# Side-chain swaps in a minibinder against Fmp46p

The target is Fmp46p from Zygosaccharomyces: MSLFRSLQHQPRVITLFTHSLQQNSSQRILESLRANTSGEFKLELVSKFPTLDQLRYMQSVNPTILLAQVPNVKSLLAKPSHDSIFHSELEKCVKGGQWNPSSSMWVDWEKQRMGNERYE

The starting binder, our first reference: SKKRRRGSKRFRAVKEAVKQMLERLAGPYISADDGILDELAEKVLEKAAESKERREAIREVLWEVFGIVDVEELLAQ

Predicted structure:
Amino acid sequence: MSLFRSLQHQPRVITLFTHSLQQNSSQRILESLRANTSGEFKLELVSKFPTLDQLRYMQSVNPTILLAQVPNVKSLLAKPSHDSIFHSELEKCVKGGQWNPSSSMWVDWEKQRMGNERYE
Amino acid sequence: SKKRRRGSKRFRAVKEAVKQMLERLAGPYISADDGILDELAEKVLEKAAESKERREAIREVLWEVFGIVDVEELLAQ
């Protein structure tokens, strides 16, 4: 538990999951994050599919947004955590229909918020 | 098409050096996985081909994508 308490004092992290920074959705999210002056955070940029633990968390935060980004999320939540999907490149997941190419997704882990539109 | 990727060991080494520099300079504010760094480095090298200066291309990418300024001191290292 001491490591867990140590993590409570880490900088707040906001993660952007995107298959390409060039897509308009990602650029709009990045612009809004740069413009946001409320509190300090570290931006994490990820081009890999979320882990199973991350999917479970996102499902608890906003299942509607998660389903829009990950159409087969129900079947993925039933998979073992070591399934190859959970370290796959998002660009390949787009080709397999497992990641919606028309949007990207940000997650504010500490504040329990997520979205596929501008960060506010 | 990625014709720069069929190039020499020097091209791959330059790209890796750009990725390492981007990670170092952005690291106080940003963390990025290898795929993201790869995309950013390709953008840097594209700009460098236009402007002759790799350091200037790095500065432009950091500004355009992240809004990061004051990289001159870090680039001197």

Every structure and outcome here reflects a computed view of the interface rather than a laboratory measurement.

## Ile36→Ser

Ile36, in the binder's third helix, rests against the target's Leu21, Leu45, Val46 and Ser47. What happens to binding with serine here?

Predicted binding deteriorates sharply. Serine reaches only Leu45, and several contacts elsewhere disappear. It is probably too small and polar for this largely hydrophobic patch.

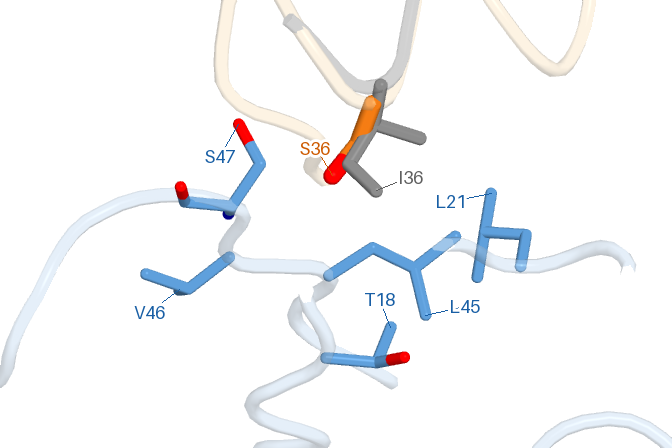
Ile36→Ser, with the old side chain gray, the new one orange, and target Thr18, Leu21, Leu45, Val46 and Ser47 blue. These views use one predicted model apiece and draw its polar contacts as dashes; the text goes by what most predictions agree on, which may be fewer bonds.

## Asp33→Val

Binder loop residue Asp33 pairs backbones with target Leu45, touches Val46 and hydrogen-bonds to Ser47's side chain and backbone. Would valine improve on the reference?

No, a large setback is predicted. The mutant cannot be placed reliably on the target, plausibly because valine's side chain cannot hydrogen-bond.

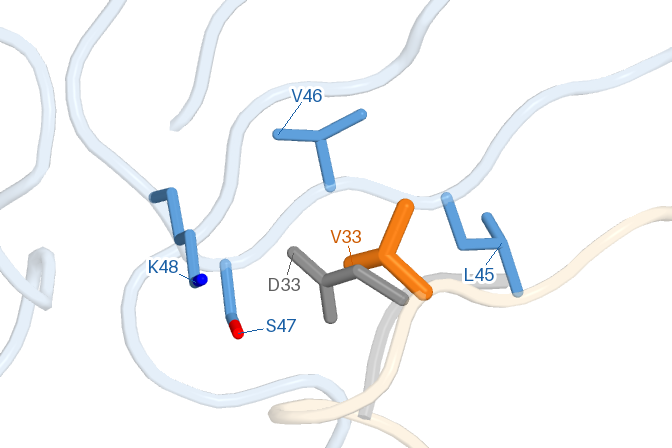
Asp33→Val beside target Leu45, Val46, Ser47 and Lys48.

## Asp33→Lys

Lysine reverses the binder's charge where Asp33 meets target Ser47. Is this mutant likely to gain or lose affinity?

It is expected to lose a great deal. Again no dependable pose emerges, suggesting that a long, positive donor cannot replace a short hydrogen-bond acceptor.

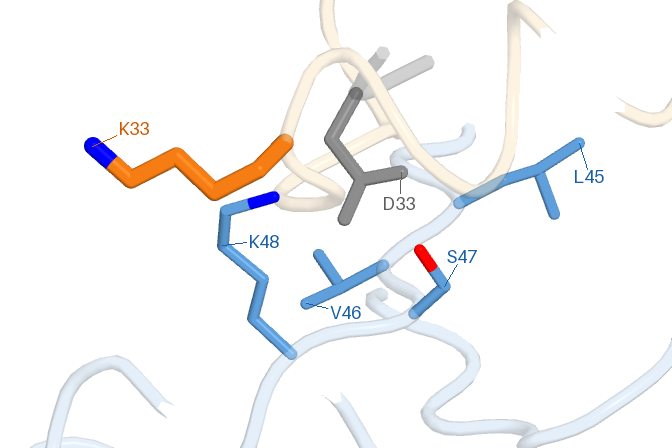
Asp33→Lys laid onto the reference pose, with target Leu45, Val46, Ser47 and Lys48.

## Ala32→Glu

Ala32, on the binder's strand, only grazes target Leu45. How does binding respond to glutamate?

Modelled binding weakens. Glu32 lies against Leu45, but contacts elsewhere with target Lys42, Leu43 and Arg34 drop away. A charge may be unwelcome beside the leucine.

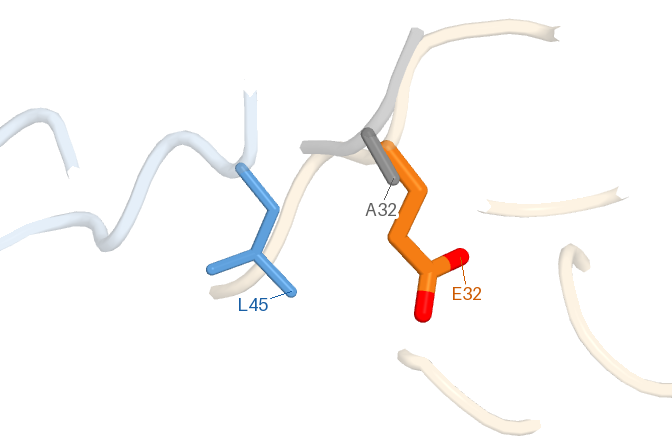
Ala32→Glu next to target Leu45.

## Asp33→Asn

Asparagine keeps the shape of binder Asp33, the partner of target Ser47, but removes its charge. Would this swap be an improvement?

No, the prediction is a major setback. Asn33 retains the hydrogen bonds to target Leu45 and Ser47 but loses the packing against Val46 and Ser47, and other binder contacts lapse. Together with valine and lysine, this points to a need for the carboxylate itself.

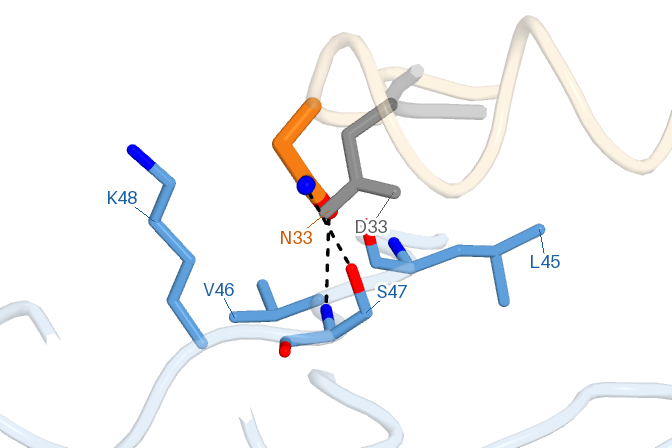
Asp33→Asn with target Leu45, Val46, Ser47 and Lys48.

## Val65→Leu

Val65, in the binder's fourth helix, hydrogen-bonds through its backbone to target Arg34. Is leucine likely to raise or lower affinity?

Predicted affinity rises, and this mutant becomes the reference. The bond survives, binder Glu64 adds its own backbone bond to Arg34, and binder Phe66 reaches target Leu30, although binder Ile30 leaves target Leu45. Leucine may help indirectly, by adjusting how the helix sits.

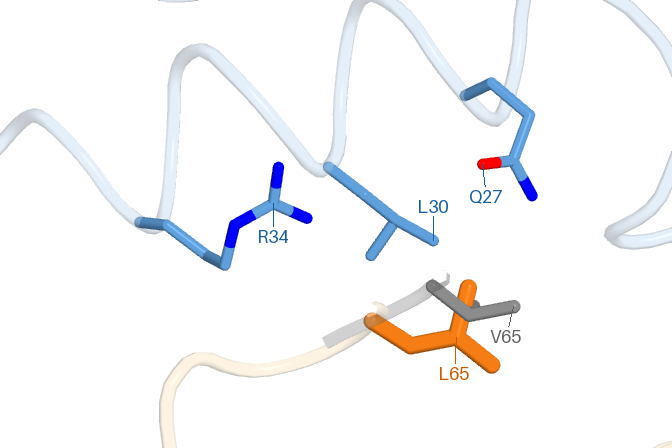
Val65→Leu near target Gln27, Leu30 and Arg34.

## Gly67→Trp

Gly67, in a binder loop, just brushes target Arg34. What does tryptophan do to binding?

Binding is predicted to deteriorate. The ring leans on Arg34, while binder Glu64 loses its bond to that arginine. The added bulk, or the loss of glycine's flexibility, may disturb the end of the helix.

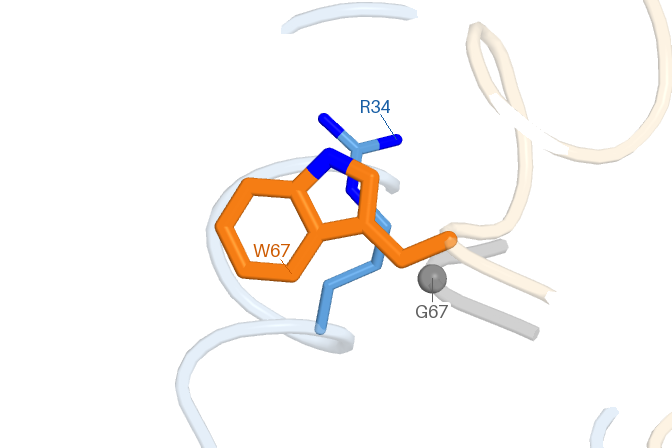
Gly67→Trp beside target Arg34.

## Glu73→Ala

Glu73, in the binder's fifth helix, has no lasting contact with the target. Would alanine improve on the reference?

No, it is a computed setback. Alanine makes no stable contact either, so the contacts leave this result unexplained.

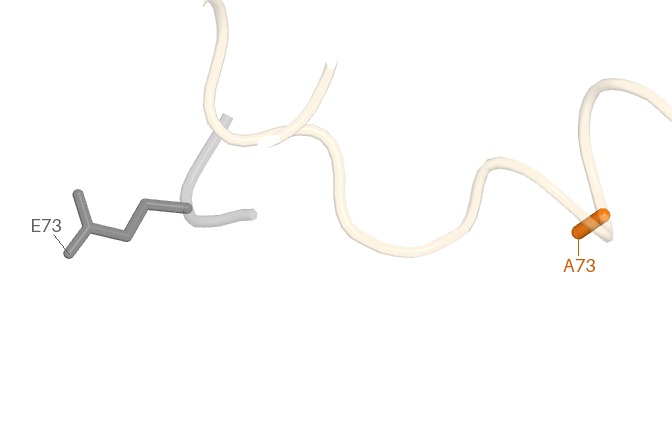
Glu73→Ala, with the old binder laid onto the new pose and no target residue near enough to draw.

## Glu39→Gln

Glu39, in the binder's third helix, touches target Ser20 and Leu21, hydrogen-bonding to Ser20 and the backbones of Leu21 and Gln22. Is glutamine likely to gain or lose affinity?

Likely neither: predicted affinity holds, and the reference stays. Gln39 bonds to the backbones of target His19 and Leu21, and binder Asp33 adds a bond to target Lys48's backbone. An amide of the same length apparently still serves this target loop.

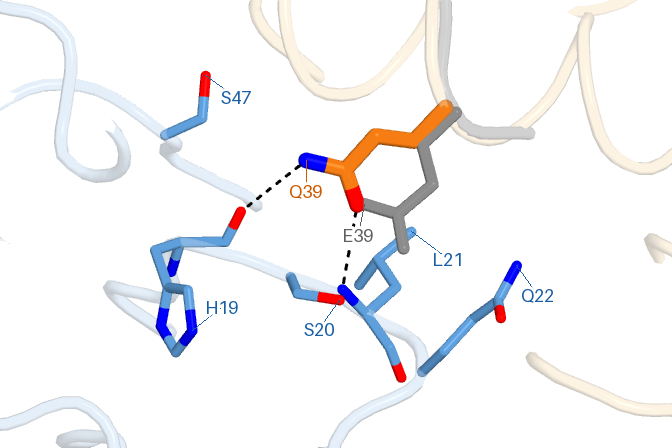
Glu39→Gln with target His19, Ser20, Leu21, Gln22 and Ser47.

## Ala49→Glu

Ala49, farther along the same binder helix, does not consistently touch the target. What happens when it becomes glutamate?

Modelled binding stays level, and the swap is not kept. Glutamate also finds no steady partner on the target, which probably explains the tolerance.

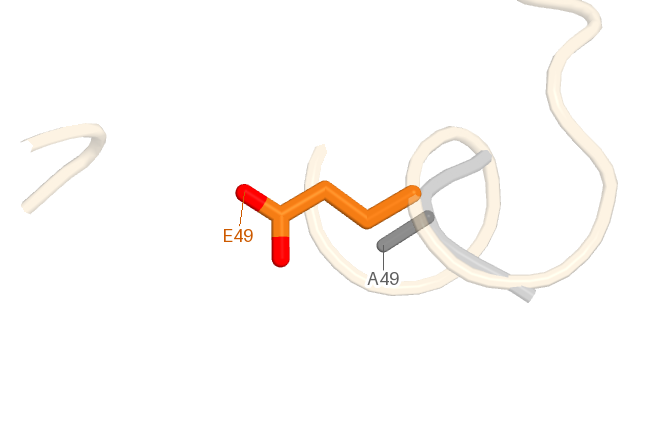
Ala49→Glu, with no target residue close enough to show.

## Ala32→Leu

Leucine puts a larger hydrophobic group where binder Ala32 skims target Leu45. Would this mutant beat the reference?

No, it is predicted to be a lateral change, so alanine stays. Leu32 settles against Leu45 and binder Asp33 bonds to target Lys48's backbone, but binder Gly27 releases target Lys42. These changes may cancel out.

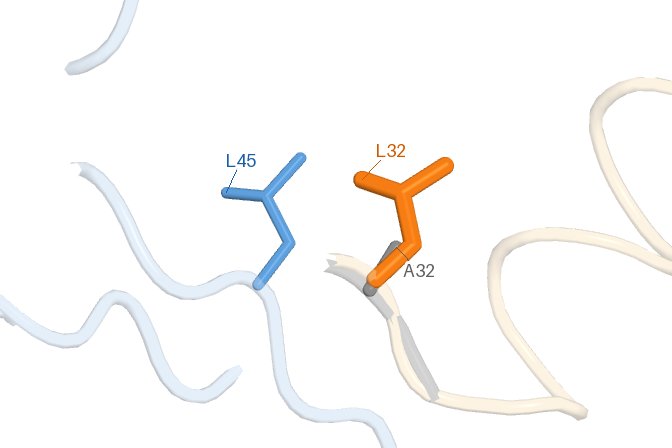
Ala32→Leu next to target Leu45.

## Ser31→Arg

Ser31 joins the binder's strand to the target's through backbone hydrogen bonds with Leu43 and Leu45. Should affinity rise or fall with arginine?

It is expected to fall steeply. The strands still pair, but Arg31 sits near the target's positive Lys42, and binder backbone bonds to Lys42 and Arg34 vanish. Charge repulsion probably contributes.

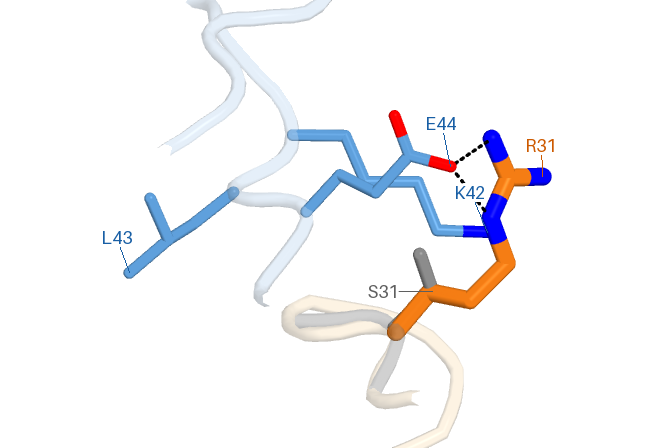
Ser31→Arg facing target Lys42, Leu43 and Glu44.

## Glu39→Asp

Aspartate keeps the charge of binder Glu39 but shortens the side chain that meets target Ser20, Leu21 and Gln22. What becomes of binding?

Predicted binding deteriorates badly. Asp39 holds no steady contact with the target, and several contacts elsewhere go too. Since glutamine is tolerated, reach seems to matter more than charge.

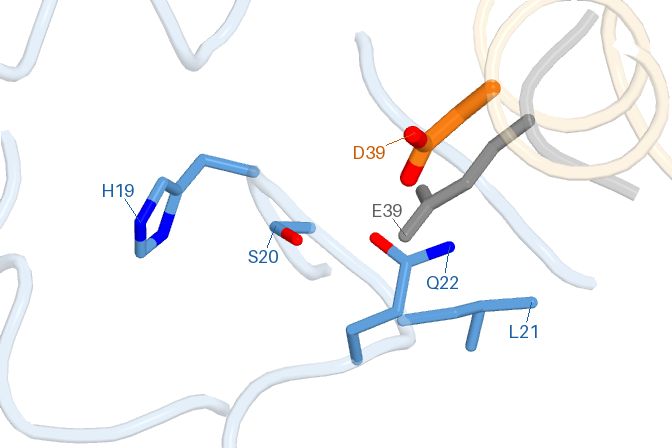
Glu39→Asp with target His19, Ser20, Leu21 and Gln22.

## Ile36→Val

Valine trims one carbon from binder Ile36, which lies on target Leu21, Leu45, Val46 and Ser47. Would that improve the design?

No, it is a large predicted setback. Val36 touches the same residues and adds a backbone bond to Ser47, yet binder contacts with target Lys42, Leu43 and Arg34 are lost. The binder may shift to seat the smaller side chain, though the contacts hardly explain so large a drop.

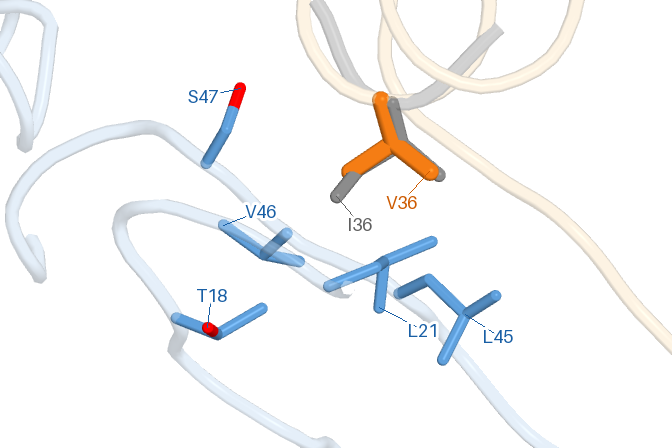
Ile36→Val among target Thr18, Leu21, Leu45, Val46 and Ser47.

## Ile36→Thr

Threonine brings a hydroxyl to where binder Ile36 covers target Leu21 and Leu45 through Ser47. Is affinity likely to grow or shrink?

Computed affinity shrinks greatly. Thr36 keeps both leucines and bonds to Ser47's backbone but loses Val46, and the binder's fourth helix gives up contacts with target Leu30 and Arg34. A hydrogen bond apparently cannot replace isoleucine's hydrophobic bulk.

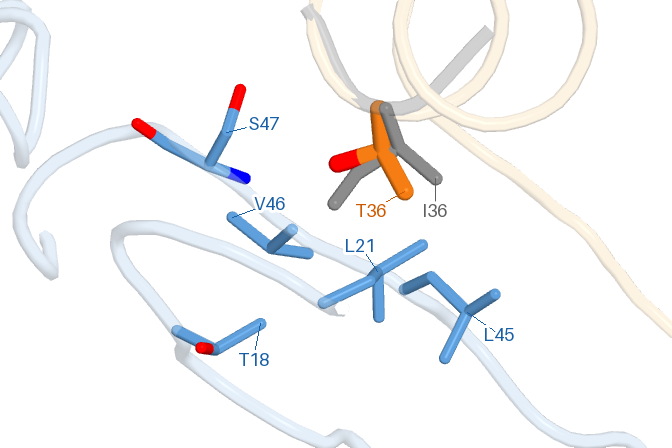
Ile36→Thr among target Thr18, Leu21, Leu45, Val46 and Ser47.

## Ser31→Tyr

Binder Ser31 pairs through its backbone with target Leu43 and Leu45. What happens to binding with tyrosine here?

Binding is predicted to weaken greatly. The pairing persists and the ring meets target Glu44, but contacts elsewhere with target Lys42, Leu43 and Arg34 disappear. As neutral tyrosine and charged arginine both fare poorly, bulk may be the shared problem.

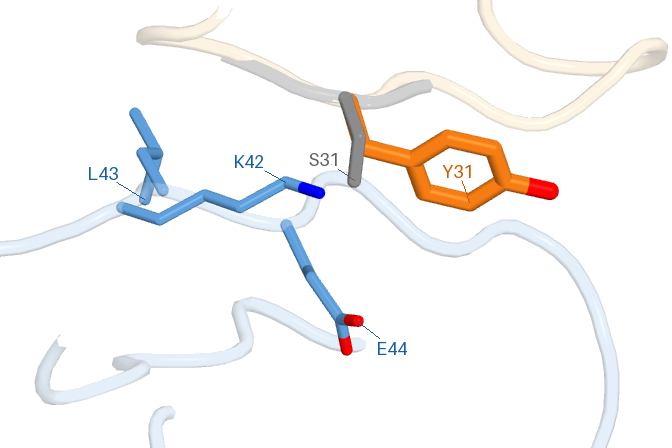
Ser31→Tyr facing target Lys42, Leu43 and Glu44.

## Glu73→Tyr

Tyrosine places an aromatic ring at binder Glu73, which has no regular partner on the target. Would this improve on the reference?

Yes, an improvement is predicted, and the mutant becomes the reference. Tyr73 makes no steady target contact either. Binder Ile30 trades target Leu43 for Leu45, and binder Glu64 loses its bond to target Arg34. These changes do not explain the gain, which might arise within the binder's own fold.

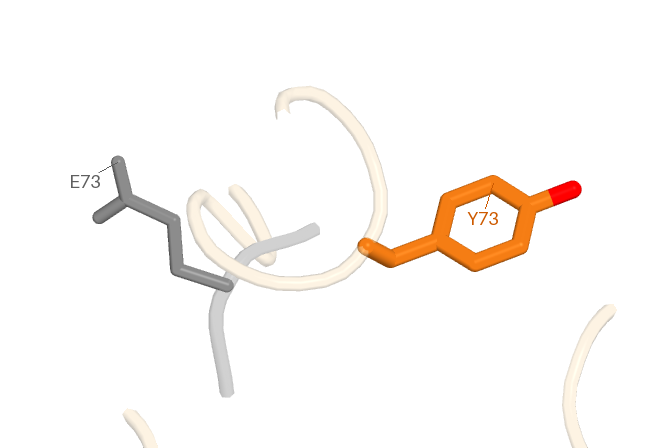
Glu73→Tyr, with the old binder laid onto the new pose and no target residue near enough to draw.

## What Fmp46p wants from a binder

The best design carries Val65→Leu/Glu73→Tyr, has a confidently modelled interface and is predicted to bind far better than the start: SKKRRRGSKRFRAVKEAVKQMLERLAGPYISADDGILDELAEKVLEKAAESKERREAIREVLWELFGIVDVEYLLAQ

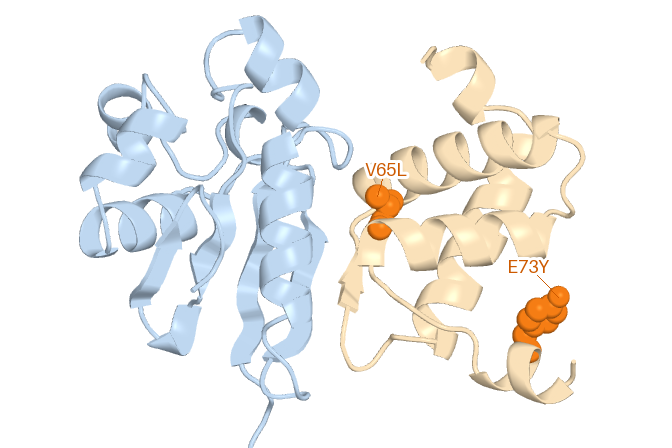
The final complex, with the target pale blue, the binder pale orange and the side chains of Val65→Leu/Glu73→Tyr as orange spheres.

The predictions favor a binder whose Tyr29 and Ser31 pair backbones with the target strand at Leu43 and Leu45, with a small side chain at position 31. They favor aspartate at binder position 33 to engage target Ser47, and isoleucine at 36 to cover target Leu21, Leu45 and Val46. Binder position 39 needs the reach of glutamate or glutamine to hydrogen-bond with the target loop around Leu21. The binder's Leu65 and Tyr73 seem to help indirectly, while its Phe66 covers target Leu30 and Leu45.

On the binder, the predictions argue against bulk at 31, glutamate at 32, tryptophan at 67 and alanine at 73. Even the conservative swaps Asp33→Asn, Ile36→Val and Glu39→Asp carry large predicted costs, so charge, volume and reach, respectively, are worth preserving at those positions.